Scientist: The target is a putative lipoprotein from Segatella baroniae, and I want to understand the surface our 67-residue minibinder covers. It is mostly helical, with a loop at the edge. These are the starting sequences.
Target: MLFKQNIFLLSLFLLATSCGHSHGDGREKVLDGFADAYFNYDFQTAAQFCSPESSKWLRYEASQMTQADVDRLASKGFGAAHSIVDVENLSDSLAQYTLDVNDYYATAALDSVGRVVDHMLFKVSLRRRNNNWEVVLDSPLRPYKPYQNK
Starting binder: SKEMKEILKILEKIKKIMRKILRKLKKLVEKNPKDEKLKKAYENFKEIFENFSFELLILRQKDLKNQ

Predicted structure:
Amino acid sequence: MLFKQNIFLLSLFLLATSCGHSHGDGREKVLDGFADAYFNYDFQTAAQFCSPESSKWLRYEASQMTQADVDRLASKGFGAAHSIVDVENLSDSLAQYTLDVNDYYATAALDSVGRVVDHMLFKVSLRRRNNNWEVVLDSPLRPYKPYQNK
Amino acid sequence: SKEMKEILKILEKIKKIMRKILRKLKKLVEKNPKDEKLKKAYENFKEIFENFSFELLILRQKDLKNQ
């Protein structure tokens, strides 16, 4: 009796899940998971969607939060939500999304007082590595201002 | 819990002290820009501070969810 057949059944299951029409959606599932966590300051969960080298920027953002920021977030009562308003496919393995984040808490470091803002735009990059998509941070995420003069 | 809130208050005080130390180290590095050992010590302490801050945020958020 060949009890190793579980390995082959697992392989068939993986092939079925990789058969196709959800791979592009797999990218946006990663983006959505990251954004739901990151823009609600759940950096532990957000780190699970990021490349390993990106995690230092989550730690940096945590270090910039004041005790007042944490207290205001706790009293806010509702989370930030996001929607995708643009996507740019830079290559087969690199994409940049523009997100509209609603009810975003802007920390005191970003906004001198710390307050909830109705809409804030962010650009978020994803990279495919080993056939899996991940968020890549090479700096702290900052608001994107499409009409700003240079 | 009451014990967790007391621990969190102490950790916040520790974070404030670490930030003061980090500011002093940064000024010292700026005065001694060719001292590579000092610069390395500053960068190492900055990383410790950021890691501490991250863990403190997680604990704070957990405590608030348990209220």
What does the binder meet there?

Colleague: A mixed patch. The target's F43, A62, M65, V70 and A74 are nonpolar, Q44, S63 and Q67 are polar, and R59 adds positive charge beside Y60. Binder helix 2 does most of the covering, through E50, F54, L57, I58, R60, Q61 and L64, with F49 and S53 on S63. From helix 1, K15 and R19 hydrogen-bond to the backbone of M65 and S63, and E12 touches Q67. The structures and the effects on binding are all computed; none has been measured.

Scientist: Take the K15E/I58M mutant first. K15 hydrogen-bonds to the backbone of M65, and I58 touches Q44.

Colleague: The modelled interface deteriorates sharply, so the starting design remains the working design. The mutant has no dependable modelled pose, so there are no new contacts to interpret. Reversing the charge at 15 may cost the hydrogen bond, but the pair can't be separated.

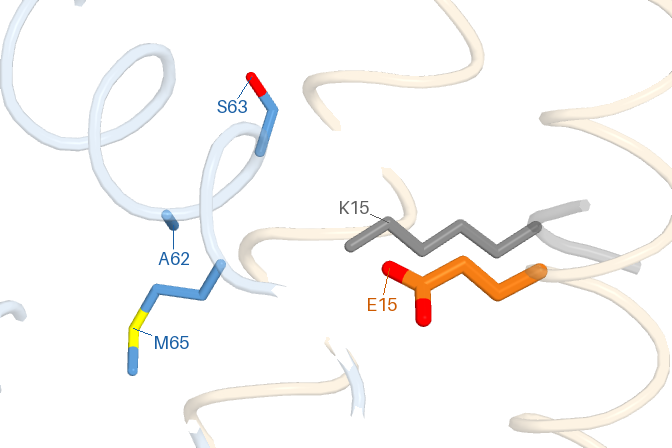
The K15E replacement, with the old side chain gray, the new one orange and the target's A62, S63 and M65 blue. These views use one predicted model apiece and draw its polar contacts as dashes; a bond that most other predictions lack is treated as absent in the text.

Scientist: What about N51F/L57I? N51 makes only slight contact with the target's R59, while L57 sits against F43, A62 and M65.

Colleague: This mutant comes out behind in the prediction, and the working design stays. F51 now rests on R59, I57 keeps all three of L57's contacts, and S53 gains A62. More contact doesn't mean a better prediction here, and the contacts don't explain why.

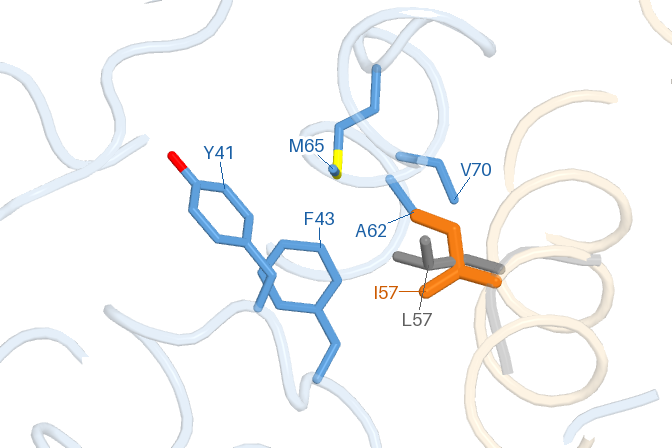
The L57I replacement near the target's Y41, F43, A62, M65 and V70.

Scientist: Now K15V/R19N, which alters both helix 1 residues that hydrogen-bond to the target's backbone, at M65 and S63.

Colleague: Predicted affinity falls steeply, and the mutant is dropped. Again the model gives no trustworthy pose. Valine has no polar group to replace lysine's hydrogen bond, and asparagine is shorter than arginine, so both anchors may be lost. Which matters more is unresolved.

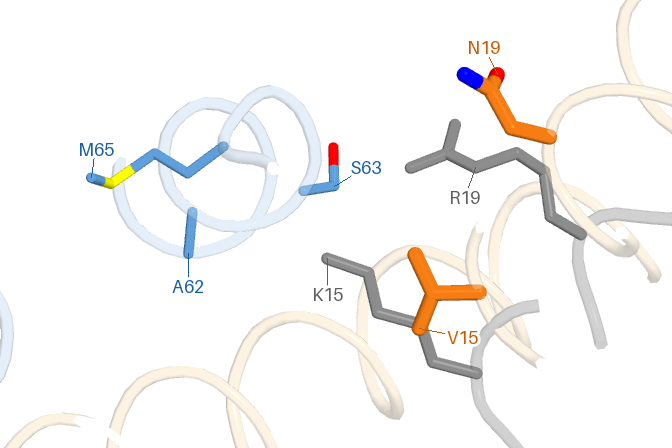
The K15V and R19N replacements near the target's A62, S63 and M65.

Scientist: And K15F/L57I? That puts an aromatic ring where K15 bonds to the M65 backbone, and again changes L57, which covers F43, A62 and M65.

Colleague: Predicted affinity hardly moves, so the working design is unchanged. F15 only grazes S63 and M65, and R19 loses its hydrogen bond to S63. I57 swaps A62 for V70, S53 picks up A62, and L64 reaches V70. Those nonpolar gains may offset the lost polar contacts.

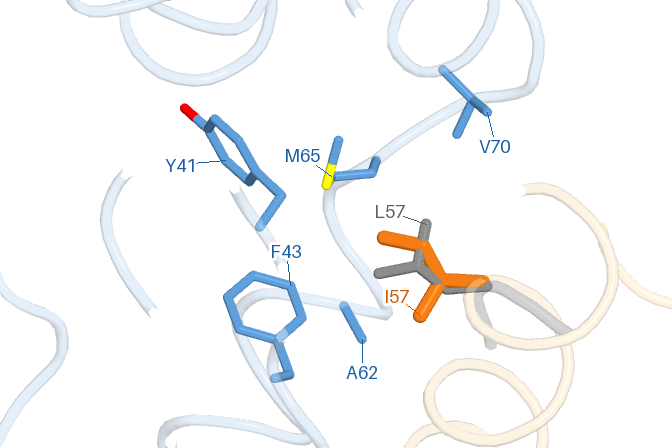
The L57I replacement, here made alongside K15F, with the target's Y41, F43, A62, M65 and V70.

Scientist: Next, N51S alone. N51 has just that slight contact with R59.

Colleague: The mutant comes out ahead in the prediction and becomes the working design. S51 has the same slight contact with R59, so the contacts don't account for the gain. Serine is smaller, which may suit the spot.

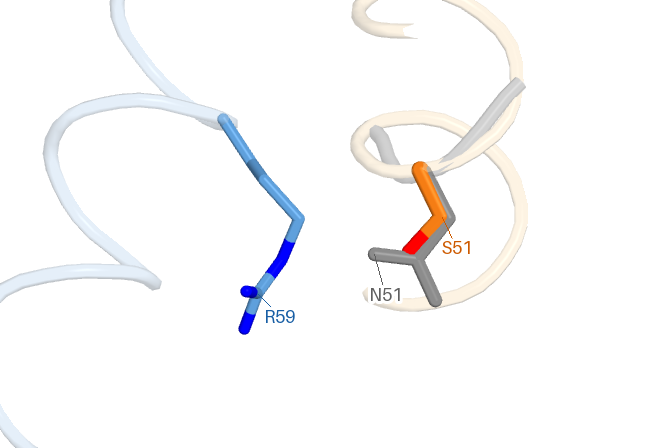
The N51S replacement beside the target's R59.

Scientist: On that design, E50R/F54L. E50 touches R59 and Y60; F54 covers F43, Q44, L58, R59 and A62.

Colleague: It is predicted to be very harmful, and the working design holds. No reliable pose emerges. Arginine at 50 would put positive charge near the target's own R59, a likely source of repulsion, though F54L came along and could share the blame.

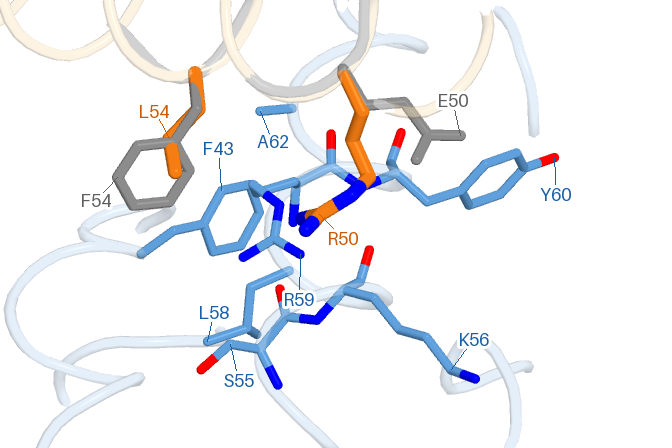
The E50R and F54L replacements laid onto the earlier design's pose, with the target's F43, S55, K56, L58, R59, Y60 and A62.

Scientist: Then L8I/F54L. L8 has no steady contact with the target, and F54 has the broad set just described.

Colleague: This one is predicted to be harmless, with no real change, so it isn't carried forward. L54 keeps F43, R59 and A62 but loses Q44 and L58, and I8 still touches nothing steadily. Leucine is smaller than phenylalanine but still nonpolar, which probably suffices.

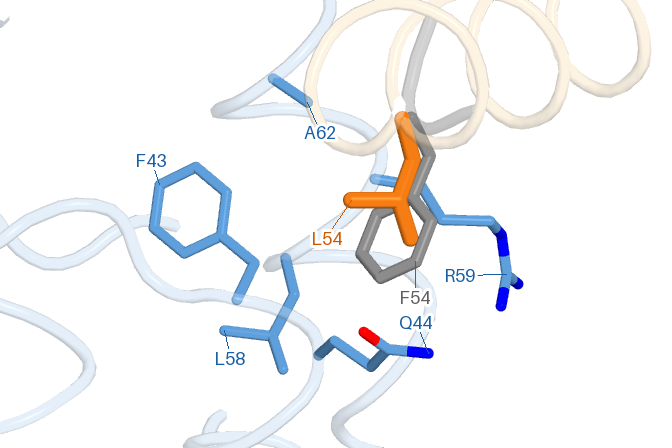
The F54L replacement among the target's F43, Q44, L58, R59 and A62.

Scientist: How does E50H do by itself, given that E50 lies against R59 and Y60?

Colleague: The prediction barely separates it from the working design, which stays. H50 keeps R59 and Y60 and adds S63. Histidine gives up glutamate's negative charge near R59, but its aromatic ring may make up for that beside Y60.

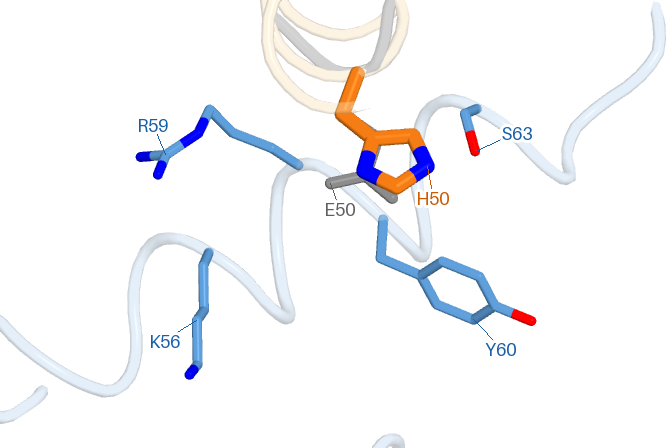
The E50H replacement near the target's K56, R59, Y60 and S63.

Scientist: Now E50H/R60M. E50 has the same contacts, and R60 hydrogen-bonds to Q67 while touching Q67 and V70.

Colleague: The modelled interface improves, and this mutant becomes the working design. H50 touches R59 and Y60. M60 reaches T66, Q67 and V70, E12 gains a hydrogen bond to the Q67 backbone, and L64 loses A74. As E50H alone changes little, much of the gain may come from M60, whose uncharged side chain suits V70.

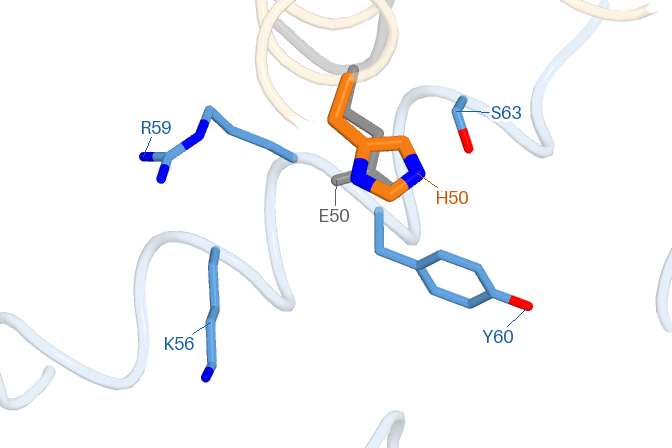
The E50H replacement, here made alongside R60M, with the target's K56, R59, Y60 and S63.

Scientist: Try Q61G. Q61 hydrogen-bonds to the backbone of the target's Y41.

Colleague: Predicted affinity falls a long way, and the working design is kept. G61 makes no steady contact, and E12 loses its hydrogen bond to Q67. H50 gains S63, and L64 trades V70 for A74. Glycine has no side chain to hold Y41, and since this is a single replacement, the loss belongs to position 61.

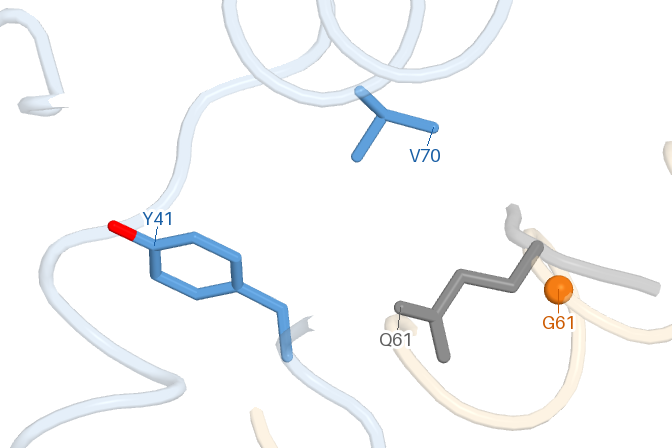
The Q61G replacement near the target's Y41 and V70.

Scientist: What of K15R/L64I? K15 now hydrogen-bonds to the backbone of both S63 and M65, and L64 touches V70.

Colleague: It lands level with the working design in the prediction, so nothing is carried forward. R15 keeps the M65 bond but not the one to S63, I64 shifts from V70 to A74, and E12 loses its bond to Q67. Arginine keeps lysine's positive charge and length, which may be why the swap is tolerated.

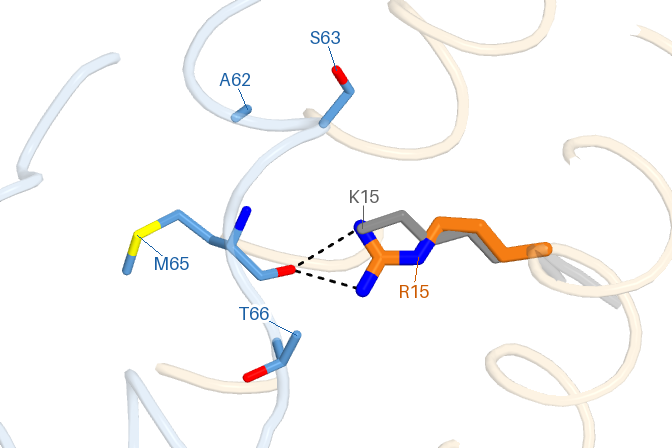
The K15R replacement with the target's A62, S63, M65 and T66.

Scientist: Next, E12L/F54Y. E12 hydrogen-bonds to the Q67 backbone and rests on Q67; F54 still has its five neighbors.

Colleague: The mutant falls far behind in the prediction and is set aside. L12 still touches Q67 but can't make the hydrogen bond. Y54 loses Q44 and L58, M60 loses Q67, L64 loses V70, and H50 gains S63. The lost bond and tyrosine's added polar group are both plausible causes, and the pair doesn't separate them.

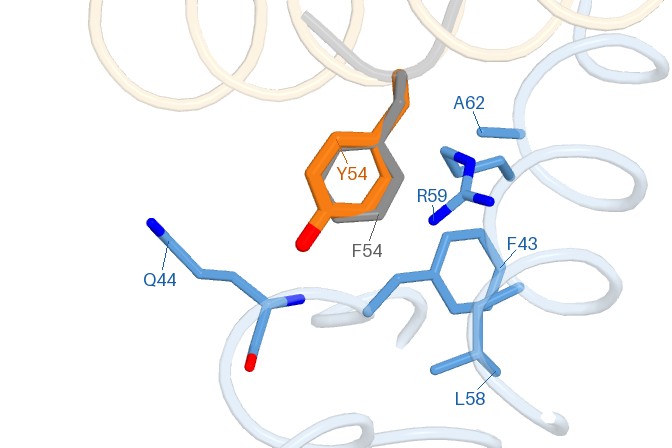
The F54Y replacement among the target's F43, Q44, L58, R59 and A62.

Scientist: And S53L/I58A? S53 sits on S63, and I58 on Q44.

Colleague: The modelled interface deteriorates badly, and the working design stays put. There is no dependable pose to read. Leucine may be too bulky at 53, or alanine too small at 58; the trial can't say which.

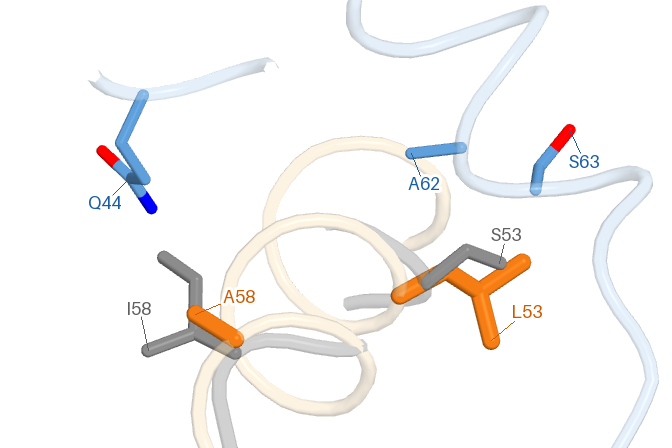
The S53L and I58A replacements near the target's Q44, A62 and S63.

Scientist: S51D looks interesting, because S51 only brushes the target's R59.

Colleague: It is predicted to be harmful, plainly though not drastically, so S51 is retained. D51 does form a salt bridge with R59, as opposite charges should. Even so, the prediction gives no net benefit, and the contacts don't show why.

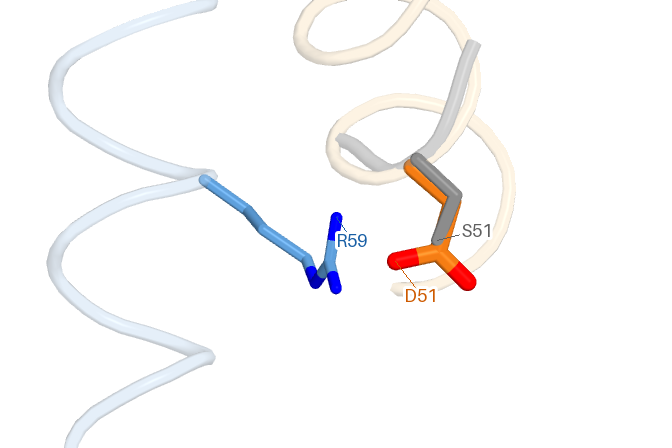
The S51D replacement beside the target's R59.

Scientist: Now F54L/L64A, which trims two nonpolar side chains. F54 covers F43, Q44, L58, R59 and A62, and L64 touches V70.

Colleague: Predicted affinity rises, and this becomes the working design. L54 keeps only R59 and A62, and A64 just grazes V70 and A74. The prediction improves while contacts shrink, so the contact list doesn't explain it, and the two replacements share the credit.

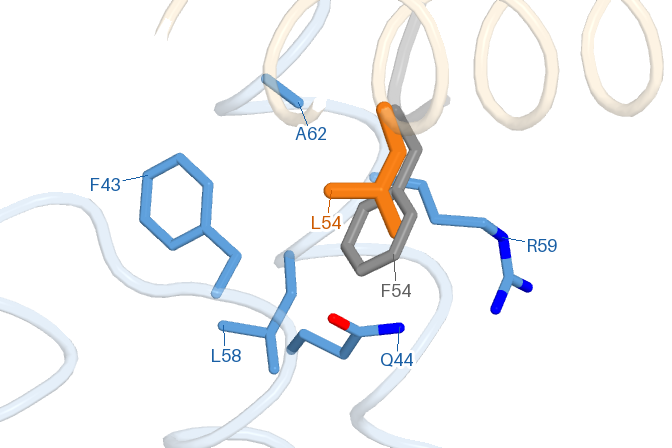
The F54L replacement among the target's F43, Q44, L58, R59 and A62.

Scientist: K65R, then, at a position with no steady target contact?

Colleague: Predicted to be harmless: the difference is negligible, and the working design stands. R65 makes no steady contact either, and the positive charge is unchanged, so little effect is what one would expect.

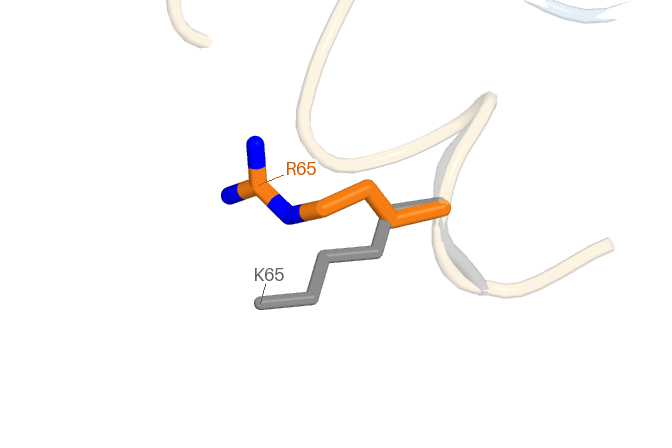
The K65R replacement, with no target residue close enough to be drawn.

Scientist: How about K15W/L22N? K15 hydrogen-bonds to the backbone of S63 and M65, while L22 has no steady contact.

Colleague: Predicted affinity stays about where it was, so the mutant isn't adopted. W15 lightly touches S63, M65 and T66, R19 loses its bond to S63, and S53 gains A62. As with F15, a large aromatic seems able to stand in for lysine's polar contacts.

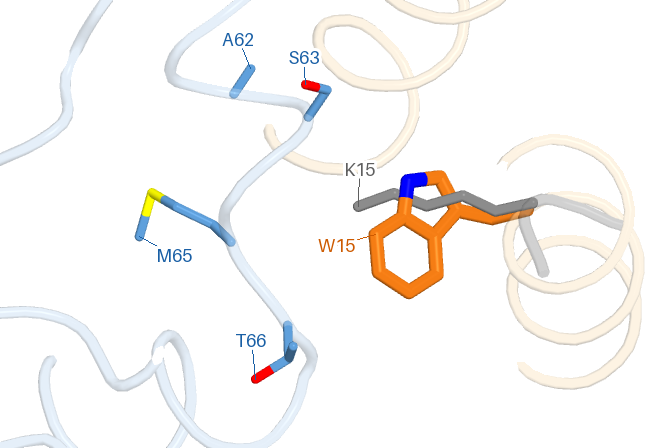
The K15W replacement with the target's A62, S63, M65 and T66.

Scientist: M60R puts arginine back where M60 touches T66, Q67 and V70.

Colleague: It comes out far behind in the prediction, so M60 stays. R60 keeps Q67 and V70 but loses T66. A charged side chain is probably a poor match for nonpolar V70, and with only one replacement, the drop belongs to position 60.

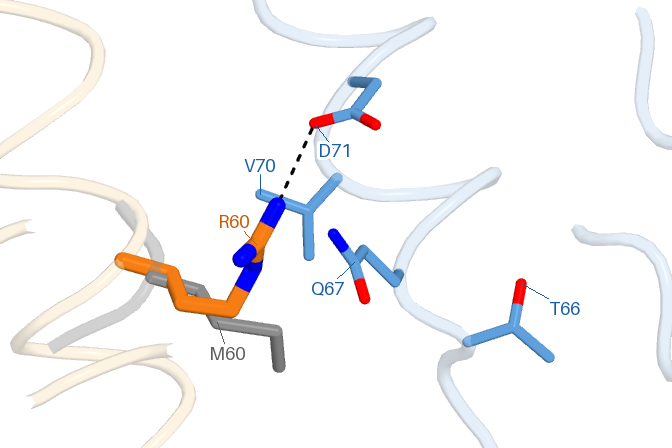
The M60R replacement near the target's T66, Q67, V70 and D71.

Scientist: And E12L/M60V? E12 now has only a slight contact with Q67, and M60 has the same three neighbors.

Colleague: The modelled interface deteriorates severely, and the working design is kept. L12 touches Q67 just as lightly, while V60 reaches only V70. Valine is shorter than methionine, which may explain the lost T66 and Q67, but E12L may contribute too.

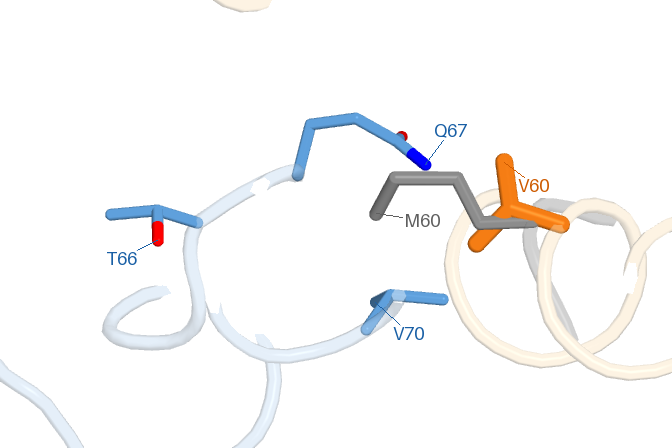
The M60V replacement near the target's T66, Q67 and V70.

Scientist: Which design is the overall best?

Colleague: The F54L/L64A mutant, which also carries N51S, E50H and R60M. It is predicted to bind far better than the start, with a confident modelled interface, though whether it really binds is unknown.
Final binder: SKEMKEILKILEKIKKIMRKILRKLKKLVEKNPKDEKLKKAYENFKEIFHSFSLELLILMQKDAKNQ

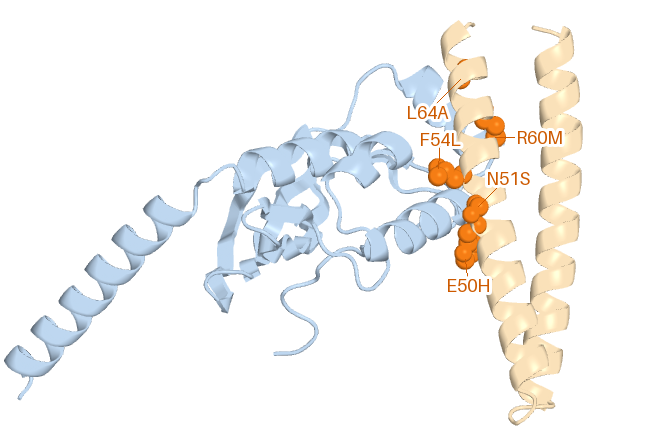
The whole final complex, with the target pale blue, the binder pale orange and the side chains that differ from the start as orange spheres.

Scientist: So what does this target want from a binder?

Colleague: The predictions favor a helix 2 that carries most of the interface. Position 60 wants a long, uncharged, nonpolar side chain: methionine reaches T66, Q67 and V70, and arginine alone does far worse. Position 61 wants glutamine for the Y41 backbone; avoid glycine. At 51, small serine does best, and aspartate's salt bridge with R59 doesn't help.

At 50, histidine or glutamate suits R59 and Y60. Arginine is suspect, because its partner F54L is tolerated in other pairs. At 54, leucine is enough against R59 and A62, while tyrosine is doubtful. L57 covers F43, A62 and M65, and isoleucine there gives mixed results in pairs.

On helix 1, position 15 accepts lysine, arginine or a large aromatic near S63 and M65; glutamate and valine fail, but only in pairs. Keeping E12, R19, S53 and I58 is the cautious choice, since every mutant that changes one does far worse, always with a second replacement. Above all, added contacts alone are a poor guide: F51 and D51 both gain them and fall behind, while L54 and A64 together lose them and come out ahead.